Antibody recognition of an Hpt domain-containing protein from Phyllobacteriaceae

The target is an Hpt domain-containing protein from Phyllobacteriaceae, with this sequence: MTQMNDSRTDLIDGRHLDRQTMGDPRLAAELLGMFVVQLDAALRELADAGPQRRIAIAHALKGTARSLGIPAVADCAVALESPLADRTIVDRLSRITALLREEVGRRESHPG
The starting antibody, given as its heavy-chain and light-chain variable domains, each numbered sequentially from its own first residue: VH: QVQLQQSGPELVRPGVSVKISCKGSGYTLTNALSHWVKQSHAESLEWIGVILPRSGKTNYNQKFKDKATMTVDISSSTAYLELARLTSEDSAIYYCARHYFPDVFRLYWGQGTLVTVSS VL: DIVMTQTPKFLLVSAGDKVTITCKASQSAGLLVTWYQQKPGQSPKLLIYYMDIRFAGVPDRFTGSGYGTDFTFTISTVQAEDLAVYFCQQTYDPVLTFGGGTKVEIK

Predicted starting complex, target first:
Amino acid sequence: MTQMNDSRTDLIDGRHLDRQTMGDPRLAAELLGMFVVQLDAALRELADAGPQRRIAIAHALKGTARSLGIPAVADCAVALESPLADRTIVDRLSRITALLREEVGRRESHPG
Amino acid sequence: QVQLQQSGPELVRPGVSVKISCKGSGYTLTNALSHWVKQSHAESLEWIGVILPRSGKTNYNQKFKDKATMTVDISSSTAYLELARLTSEDSAIYYCARHYFPDVFRLYWGQGTLVTVSS
Amino acid sequence: DIVMTQTPKFLLVSAGDKVTITCKASQSAGLLVTWYQQKPGQSPKLLIYYMDIRFAGVPDRFTGSGYGTDFTFTISTVQAEDLAVYFCQQTYDPVLTFGGGTKVEIK
Repeated sequence: MTQMNDSRTDLIDGRHLDRQTMGDPRLAAELLGMFVVQLDAALRELADAGPQRRIAIAHALKGTARSLGIPAVADCAVALESPLADRTIVDRLSRITALLREEVGRRESHPG
Repeated sequence: QVQLQQSGPELVRPGVSVKISCKGSGYTLTNALSHWVKQSHAESLEWIGVILPRSGKTNYNQKFKDKATMTVDISSSTAYLELARLTSEDSAIYYCARHYFPDVFRLYWGQGTLVTVSS
Repeated sequence: DIVMTQTPKFLLVSAGDKVTITCKASQSAGLLVTWYQQKPGQSPKLLIYYMDIRFAGVPDRFTGSGYGTDFTFTISTVQAEDLAVYFCQQTYDPVLTFGGGTKVEIK
């Protein structure tokens, strides 16, 4: 039985994000917040997307997730590129987005 | 549409300094990371450093730490590279490049600025 | 610093050939390798970032692969317009470094 660890430190690769933002915690919080907005928009579009549009959305999400150090989203994006993709992957992405939104809120409340 | 316009070519004597500008349009500078790259010849790209305009924080390639100074003017969306105590080794094309948010992963390049140091 | 050793330095090929360029990193760069194309007289253009993700508008014939210290860039069916110098770059280390470049010419 595989159970996802609920630790927030597993969601974001903090060393990678720190490198990408030159150690600026406000910039990190802003980038993560922008990504949450992107994810919310992507989730709405994925509800009705055909396969070609789904793959394009997934490709964009994969690039951003890897660049920010969010492997769980990148993994969902890889799975969404598959012709075998189904609703369970979108549901998982939705749950990850909610966790990421909480982490953004913590960073905005406790910068540094 | 993002465009980066660099200042024109410089022909200078050894020992002087030059300041290269890179003006952006289409995005605000506060939502970018600004990089500078030296190209001495077609197969030689060297990263000089990066500046975060919001804070002024810089990270330099150690090779250029005593040669180059990066600054920004946020109000004009312009990044600057100053090169000090020029020698013939500094003759090169200098590029600015920017990552713009939310497209943090798209790198946009300026057209390059040729610096020629006459010996 | 992470040294990027790019090979070969020069390729002369025919249209339709497969081009393969490699970069070896002196220490792990994970997946954080970017590939650029620089045509004569032009600025570098982003082709592939984060090892295997094509930038928007980049044709399918350009692909990247690799992990850790060994990275490969491929043009599956080279075309006359692909005449350029190609560079790898690692973005894992705070001090970014480029490979030495590969000049691709079409005969």
The structures and the changes in binding described here are all computed by a model; none has been measured.

The first variant carries two substitutions, heavy-chain K57→W in CDR-H2 and light-chain Y92→G in CDR-L3. Together they make the antibody less likely to bind, by the model, and the parent is kept. In the parent, the side chain of heavy-chain K57 hydrogen-bonds to the backbone of the target's M22, while light-chain Y92 lies against the target's R19 and hydrogen-bonds to it through its own backbone. The model does not place the variant reliably, so its new contacts are unknown. Tryptophan is bulky and lacks lysine's charge, and glycine has no side chain to rest on R19; either change may be responsible, and the pair cannot be separated.

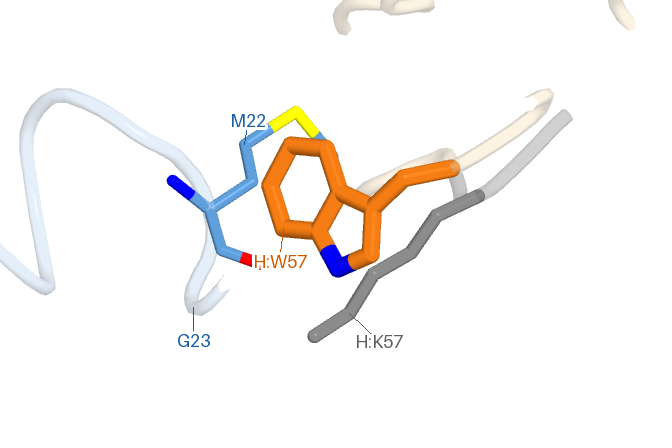
Heavy-chain K57→W, laid onto the earlier design's pose, with the old side chain in gray, the new one in orange and the target's M22 and G23 in blue. In every panel, a dashed line is a polar contact in that particular model; some don't hold up in repeat predictions, and the text doesn't count them.

Next comes a single substitution, heavy-chain L52→N in CDR-H2. Predicted affinity stays about where it was, and the parent is unchanged. Leucine at this position touches the target's M22, D24 and L27, a largely greasy set of neighbors. Asparagine gives up M22 and L27 but hydrogen-bonds to D24. Nearby, heavy-chain L33 now touches M22 and L27, and light-chain I53 reaches G63. The likely reading is that a polar contact, together with these small shifts, offsets the hydrophobic contact that is lost.

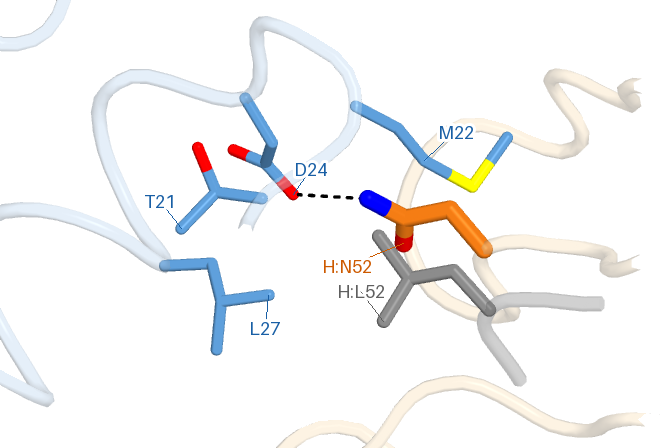
Heavy-chain L52→N, shown with the target's T21, M22, D24 and L27.

Light-chain Y92→E returns to CDR-L3, this time on its own. The model expects essentially no change in binding, and the parent stays in place. The backbone hydrogen bond from position 92 to the target's R19 survives. What changes is the side chain: tyrosine's ring rests against R19, whereas glutamate forms a salt bridge with it. Opposite charges attract, so the new contact is chemically sensible, but it probably only replaces what the ring already supplied.

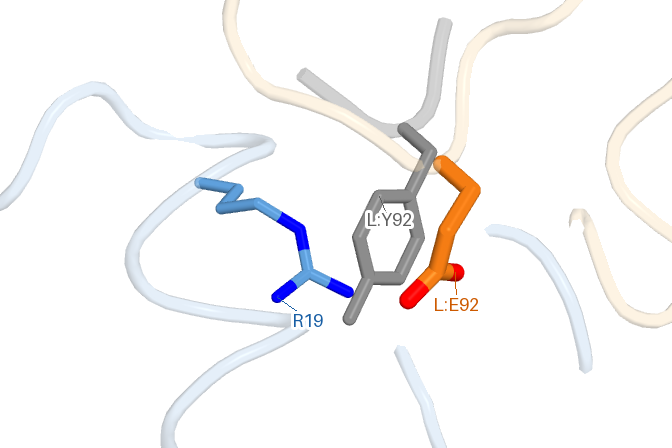
Light-chain Y92→E, shown with the target's R19.

Heavy-chain L52→Y places an aromatic residue at the CDR-H2 position where asparagine was tried. This variant is less likely to bind, by the model, so leucine remains in the parent. Leucine's contacts with the target's M22, D24 and L27 are the ones at stake, and the model finds no dependable placement for the variant that would show what tyrosine does instead. Size is a plausible cause: tyrosine is considerably larger than leucine or asparagine, and may not fit in the same space.

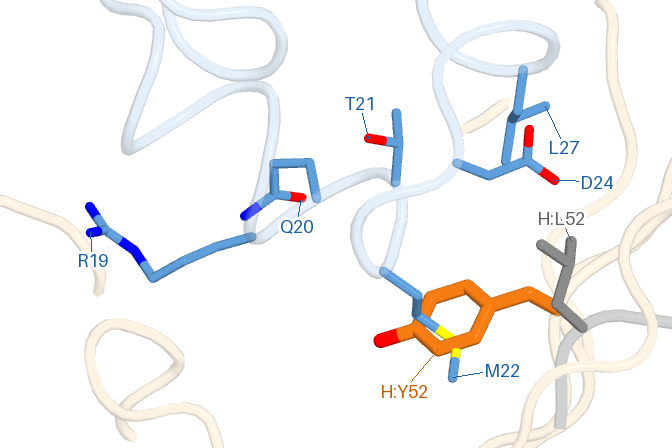
Heavy-chain L52→Y, laid onto the earlier design's pose, with the target's R19, Q20, T21, M22, D24 and L27.

In CDR-L2, light-chain Y50→I exchanges an aromatic side chain for a branched aliphatic one. The complex is predicted to be neither stabilized nor destabilized to any real extent, and the parent keeps its tyrosine. Tyrosine sits against the target's R66; isoleucine does too, and also touches G63 and S67. Heavy-chain F105, some distance away, gains contact with Q20. Either side chain seems to offer enough nonpolar surface here, and the extra contacts bring no predicted benefit.

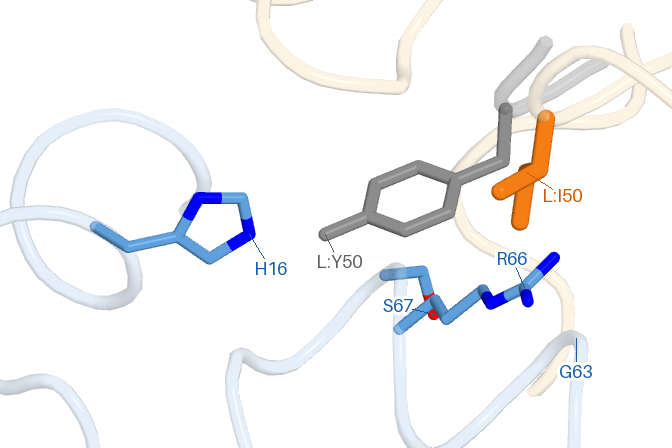
Light-chain Y50→I, shown with the target's H16, G63, R66 and S67.

Two substitutions come together in the following variant: heavy-chain V50→Y in CDR-H2 and light-chain I53→H in CDR-L2. Predicted affinity falls, and neither is carried forward. Valine 50 of the heavy chain touches the target's M22, and isoleucine 53 of the light chain lies against H59 and K62. No trustworthy arrangement emerges for either replacement. Tyrosine is much larger than valine, and histidine is more polar than isoleucine, so either could disturb its surroundings; the result does not say which one does.

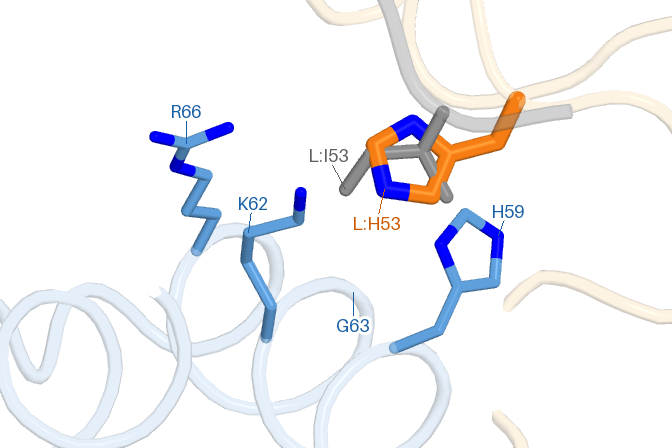
Light-chain I53→H, shown with the target's H59, K62, G63 and R66.

Another pair follows, heavy-chain K57→Y in CDR-H2 with light-chain D52→W in CDR-L2. The model predicts a destabilized complex, and the parent stands. Heavy-chain K57 again stands to lose its side-chain hydrogen bond to the backbone of the target's M22, and light-chain D52 its salt bridge with R66. The variant's pose is too uncertain to show any replacement contacts. Tryptophan carries no negative charge to pair with the arginine, which may well contribute, but the share belonging to each substitution remains unknown.

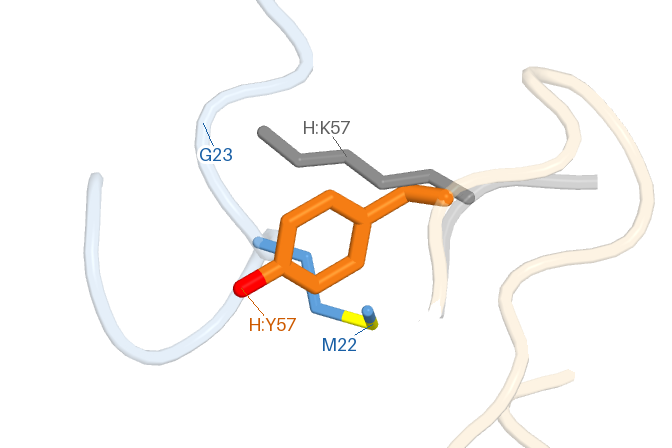
Heavy-chain K57→Y, laid onto the earlier design's pose, with the target's M22 and G23.

Light-chain L32→F, in CDR-L1, is a change from one hydrophobic side chain to another. It leaves predicted affinity about level, and the parent is retained. Leucine lies against the target's H16, and phenylalanine does the same, with no other contact gained or lost. The added aromatic ring seems to do the same job as leucine, no better and no worse.

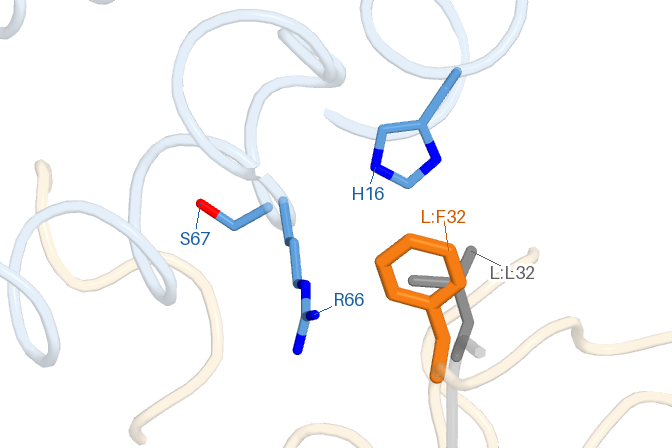
Light-chain L32→F, shown with the target's H16, R66 and S67.

Heavy-chain V50→G removes the side chain at a CDR-H2 position already tested with tyrosine. By the model, the variant is about as likely to bind as the parent, which is left as it was. Valine's contact with the target's M22 shrinks almost to nothing, as expected for glycine. Other heavy-chain residues move in: L33 touches M22, R54 touches L27, and P102 touches M34. These contacts probably make up for the missing valine.

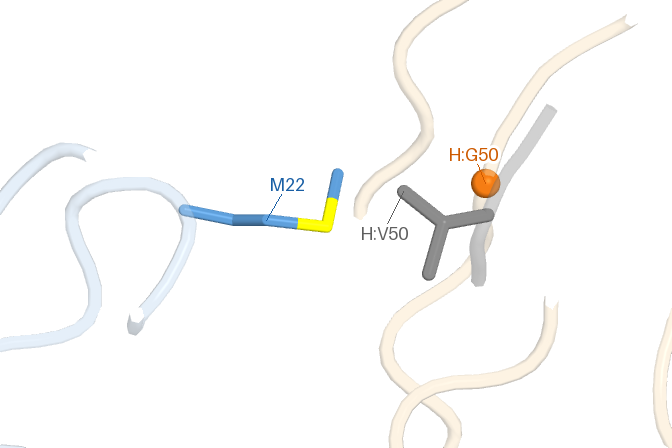
Heavy-chain V50→G, shown with the target's M22.

Light-chain P94→D introduces a negative charge in CDR-L3. Predicted affinity rises, and this variant becomes the new parent, with aspartate at light-chain 94. Proline rests against the target's R19, while aspartate makes only marginal contact with it. Elsewhere, heavy-chain L33 now touches M22, R54 touches L27, and V104 touches S67. An acidic residue near a basic arginine is favorable in charge even without a close salt bridge, which may explain part of the gain; the contacts alone do not settle it.

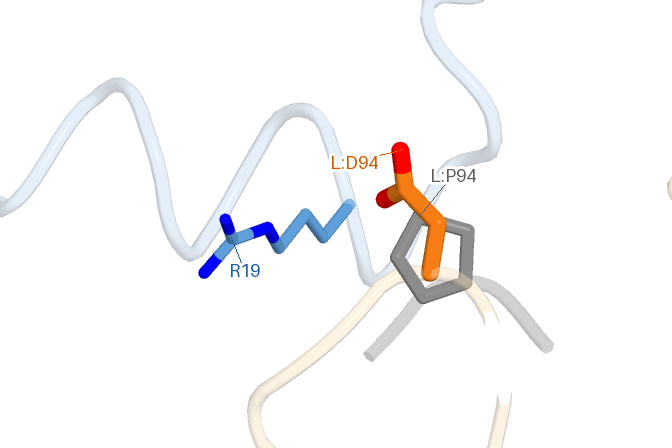
Light-chain P94→D, shown with the target's R19.

On this new parent, heavy-chain R54→V in CDR-H2 is combined with light-chain D93→W in CDR-L3. The variant is far less likely to bind, by the model, and both substitutions are dropped. Heavy-chain R54 forms a salt bridge with the target's E30 and also touches L27; light-chain D93 has no steady contact with the target. The model gives no reliable pose for the variant. Valine cannot pair with E30's negative charge, so the loss of arginine is a reasonable suspect, but a bulky tryptophan next door to D94 could also do harm.

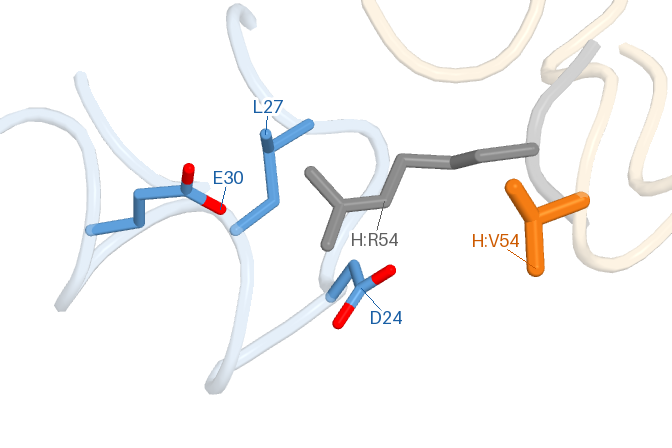
Heavy-chain R54→V, shown with the target's D24, L27 and E30.

The next variant joins heavy-chain V104→S in CDR-H3 to light-chain L32→Y in CDR-L1. The complex is predicted to be strongly stabilized, and both substitutions enter the parent. Heavy-chain V104 had touched the target's S67; serine only grazes T64. Light-chain Y32 keeps leucine's contact with H16 and adds a side-chain hydrogen bond to the backbone of R66. Light-chain L31 also moves against R66, while I53 lets go of it. Tyrosine's hydroxyl, which leucine and phenylalanine lack, is a likely contributor, though the two substitutions are never tested apart.

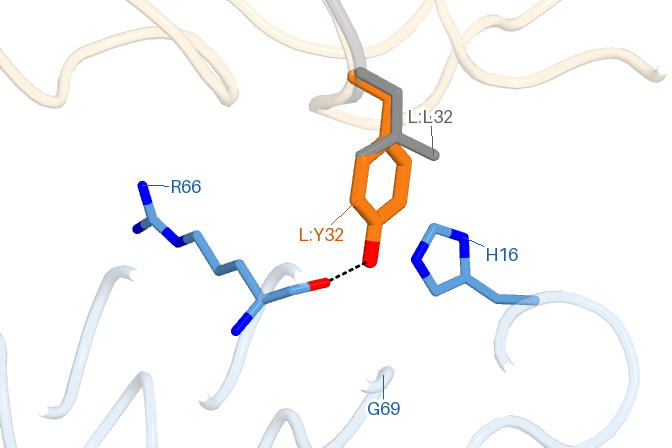
Light-chain L32→Y, shown with the target's H16, R66 and G69.

Light-chain D52→E lengthens an acidic side chain in CDR-L2 without changing its charge. Predicted affinity falls, and aspartate stays in the parent. Aspartate's salt bridge with the target's R66 is not lost; glutamate keeps it and adds another with K62. Yet two hydrogen bonds to R66 disappear, one from the side chain of light-chain Y32 and one from the backbone of Y50. The longer acid may upset this neighborhood more than its additional salt bridge repays.

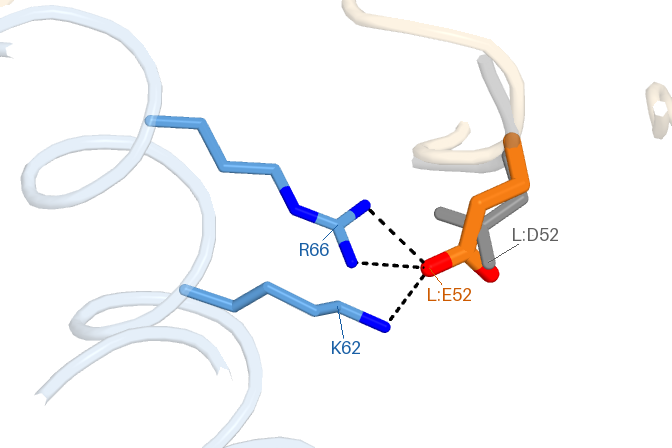
Light-chain D52→E, shown with the target's K62 and R66.

Heavy-chain N31→Y brings an aromatic residue into CDR-H1. This variant is more likely to bind, by the model, and it replaces the parent. Asparagine has no steady contact with the target. Tyrosine lies against L27, E30 and M34 and hydrogen-bonds to E30, while heavy-chain F101 gives up its contact with L27. A large side chain with both a nonpolar ring and a polar hydroxyl suits this mixed patch, and because the substitution is made alone, the predicted gain can be assigned to it.

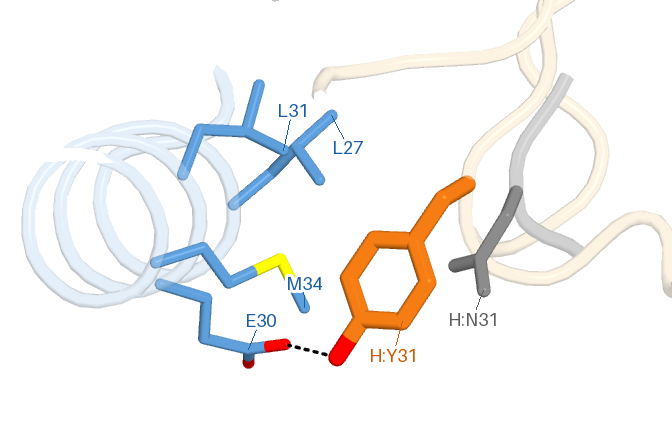
Heavy-chain N31→Y, shown with the target's L27, E30, L31 and M34.

Heavy-chain D103→N, in CDR-H3, removes a negative charge while barely altering size. The model sees no meaningful difference in binding, and the parent keeps aspartate. Position 103 hydrogen-bonds to the target's T64 through its own backbone, and that bond is the same in both versions. Since the side chain is not what makes this contact, its charge probably matters little here.

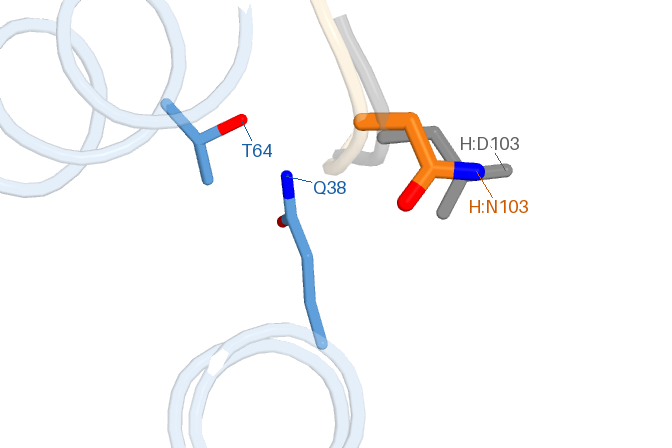
Heavy-chain D103→N, shown with the target's Q38 and T64.

Light-chain Y92→F takes the hydroxyl off the CDR-L3 tyrosine. Predicted affinity holds about steady, and the parent is not replaced. In the current parent, Y92 hydrogen-bonds to the target's R19 through its backbone; with phenylalanine, only a faint contact with R19 remains. The model evidently assigns little weight to that bond in this setting, although the contacts do not show what compensates for it.

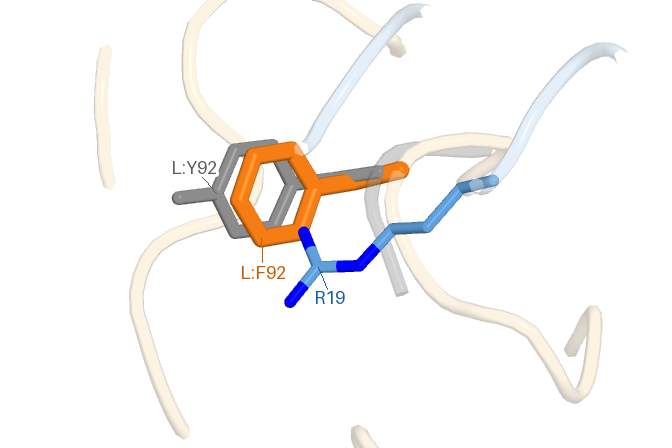
Light-chain Y92→F, shown with the target's R19.

The best design overall is therefore the one completed by heavy-chain N31→Y. It also carries light-chain P94→D and L32→Y and heavy-chain V104→S, and it is predicted to bind far better than the starting antibody. Its sequence, heavy chain and light chain: VH: QVQLQQSGPELVRPGVSVKISCKGSGYTLTYALSHWVKQSHAESLEWIGVILPRSGKTNYNQKFKDKATMTVDISSSTAYLELARLTSEDSAIYYCARHYFPDSFRLYWGQGTLVTVSS VL: DIVMTQTPKFLLVSAGDKVTITCKASQSAGLYVTWYQQKPGQSPKLLIYYMDIRFAGVPDRFTGSGYGTDFTFTISTVQAEDLAVYFCQQTYDDVLTFGGGTKVEIK

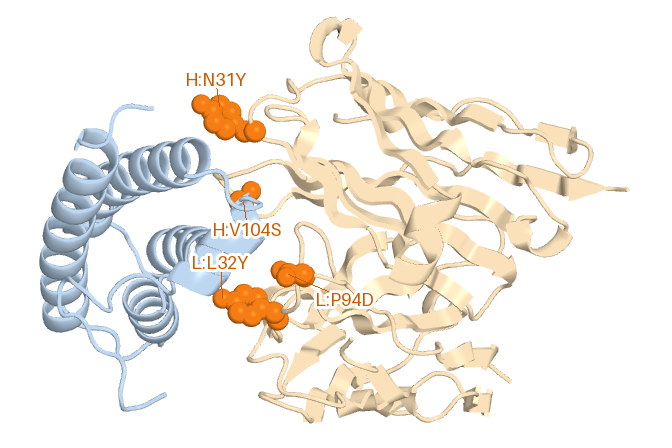
The whole final complex, with the target in pale blue, the binder in pale orange, and the side chains that differ from the start as orange spheres.

Taken together, the predictions favor a binder that matches two kinds of surface on this target. The first is a greasy patch with acidic residues beside it: M22, L27, L31 and M34, with D24 and E30 close by. Here the heavy chain does the work. Position 31 favors tyrosine, which covers the patch and hydrogen-bonds to E30. Position 52 accepts leucine or asparagine but not the bulkier tyrosine. Position 50 tolerates valine or even glycine; tyrosine there is doubtful, having failed only alongside another change. Arginine at 54, paired with D24 and E30 in the final design, and lysine at 57, bonded to the backbone of M22 and G23, both look worth keeping, though their replacements were only tried in pairs.

The second surface is basic, built around R19, K62 and R66, and it faces the light chain. Position 52 favors aspartate specifically: glutamate has the same charge but is predicted to be worse. Position 94 favors aspartate over proline, near R19. At position 32, tyrosine is the most promising choice, since it can both cover H16 and hydrogen-bond to the backbone of R66, but its benefit is not separated from that of serine at heavy-chain 104. Positions 50 and 92 are more forgiving: isoleucine serves at the first, and glutamate or phenylalanine at the second, without a predicted gain. Isoleucine at 53, against H59 and K62, is a sensible residue to keep, with histidine there untested on its own.

What the predictions advise against is added bulk in the middle of CDR-H2 and any disturbance of the aspartate that pairs with R66. They also suggest that counting contacts is not enough, because a substitution can gain a salt bridge and still be expected to weaken the complex when its neighbors lose their hold.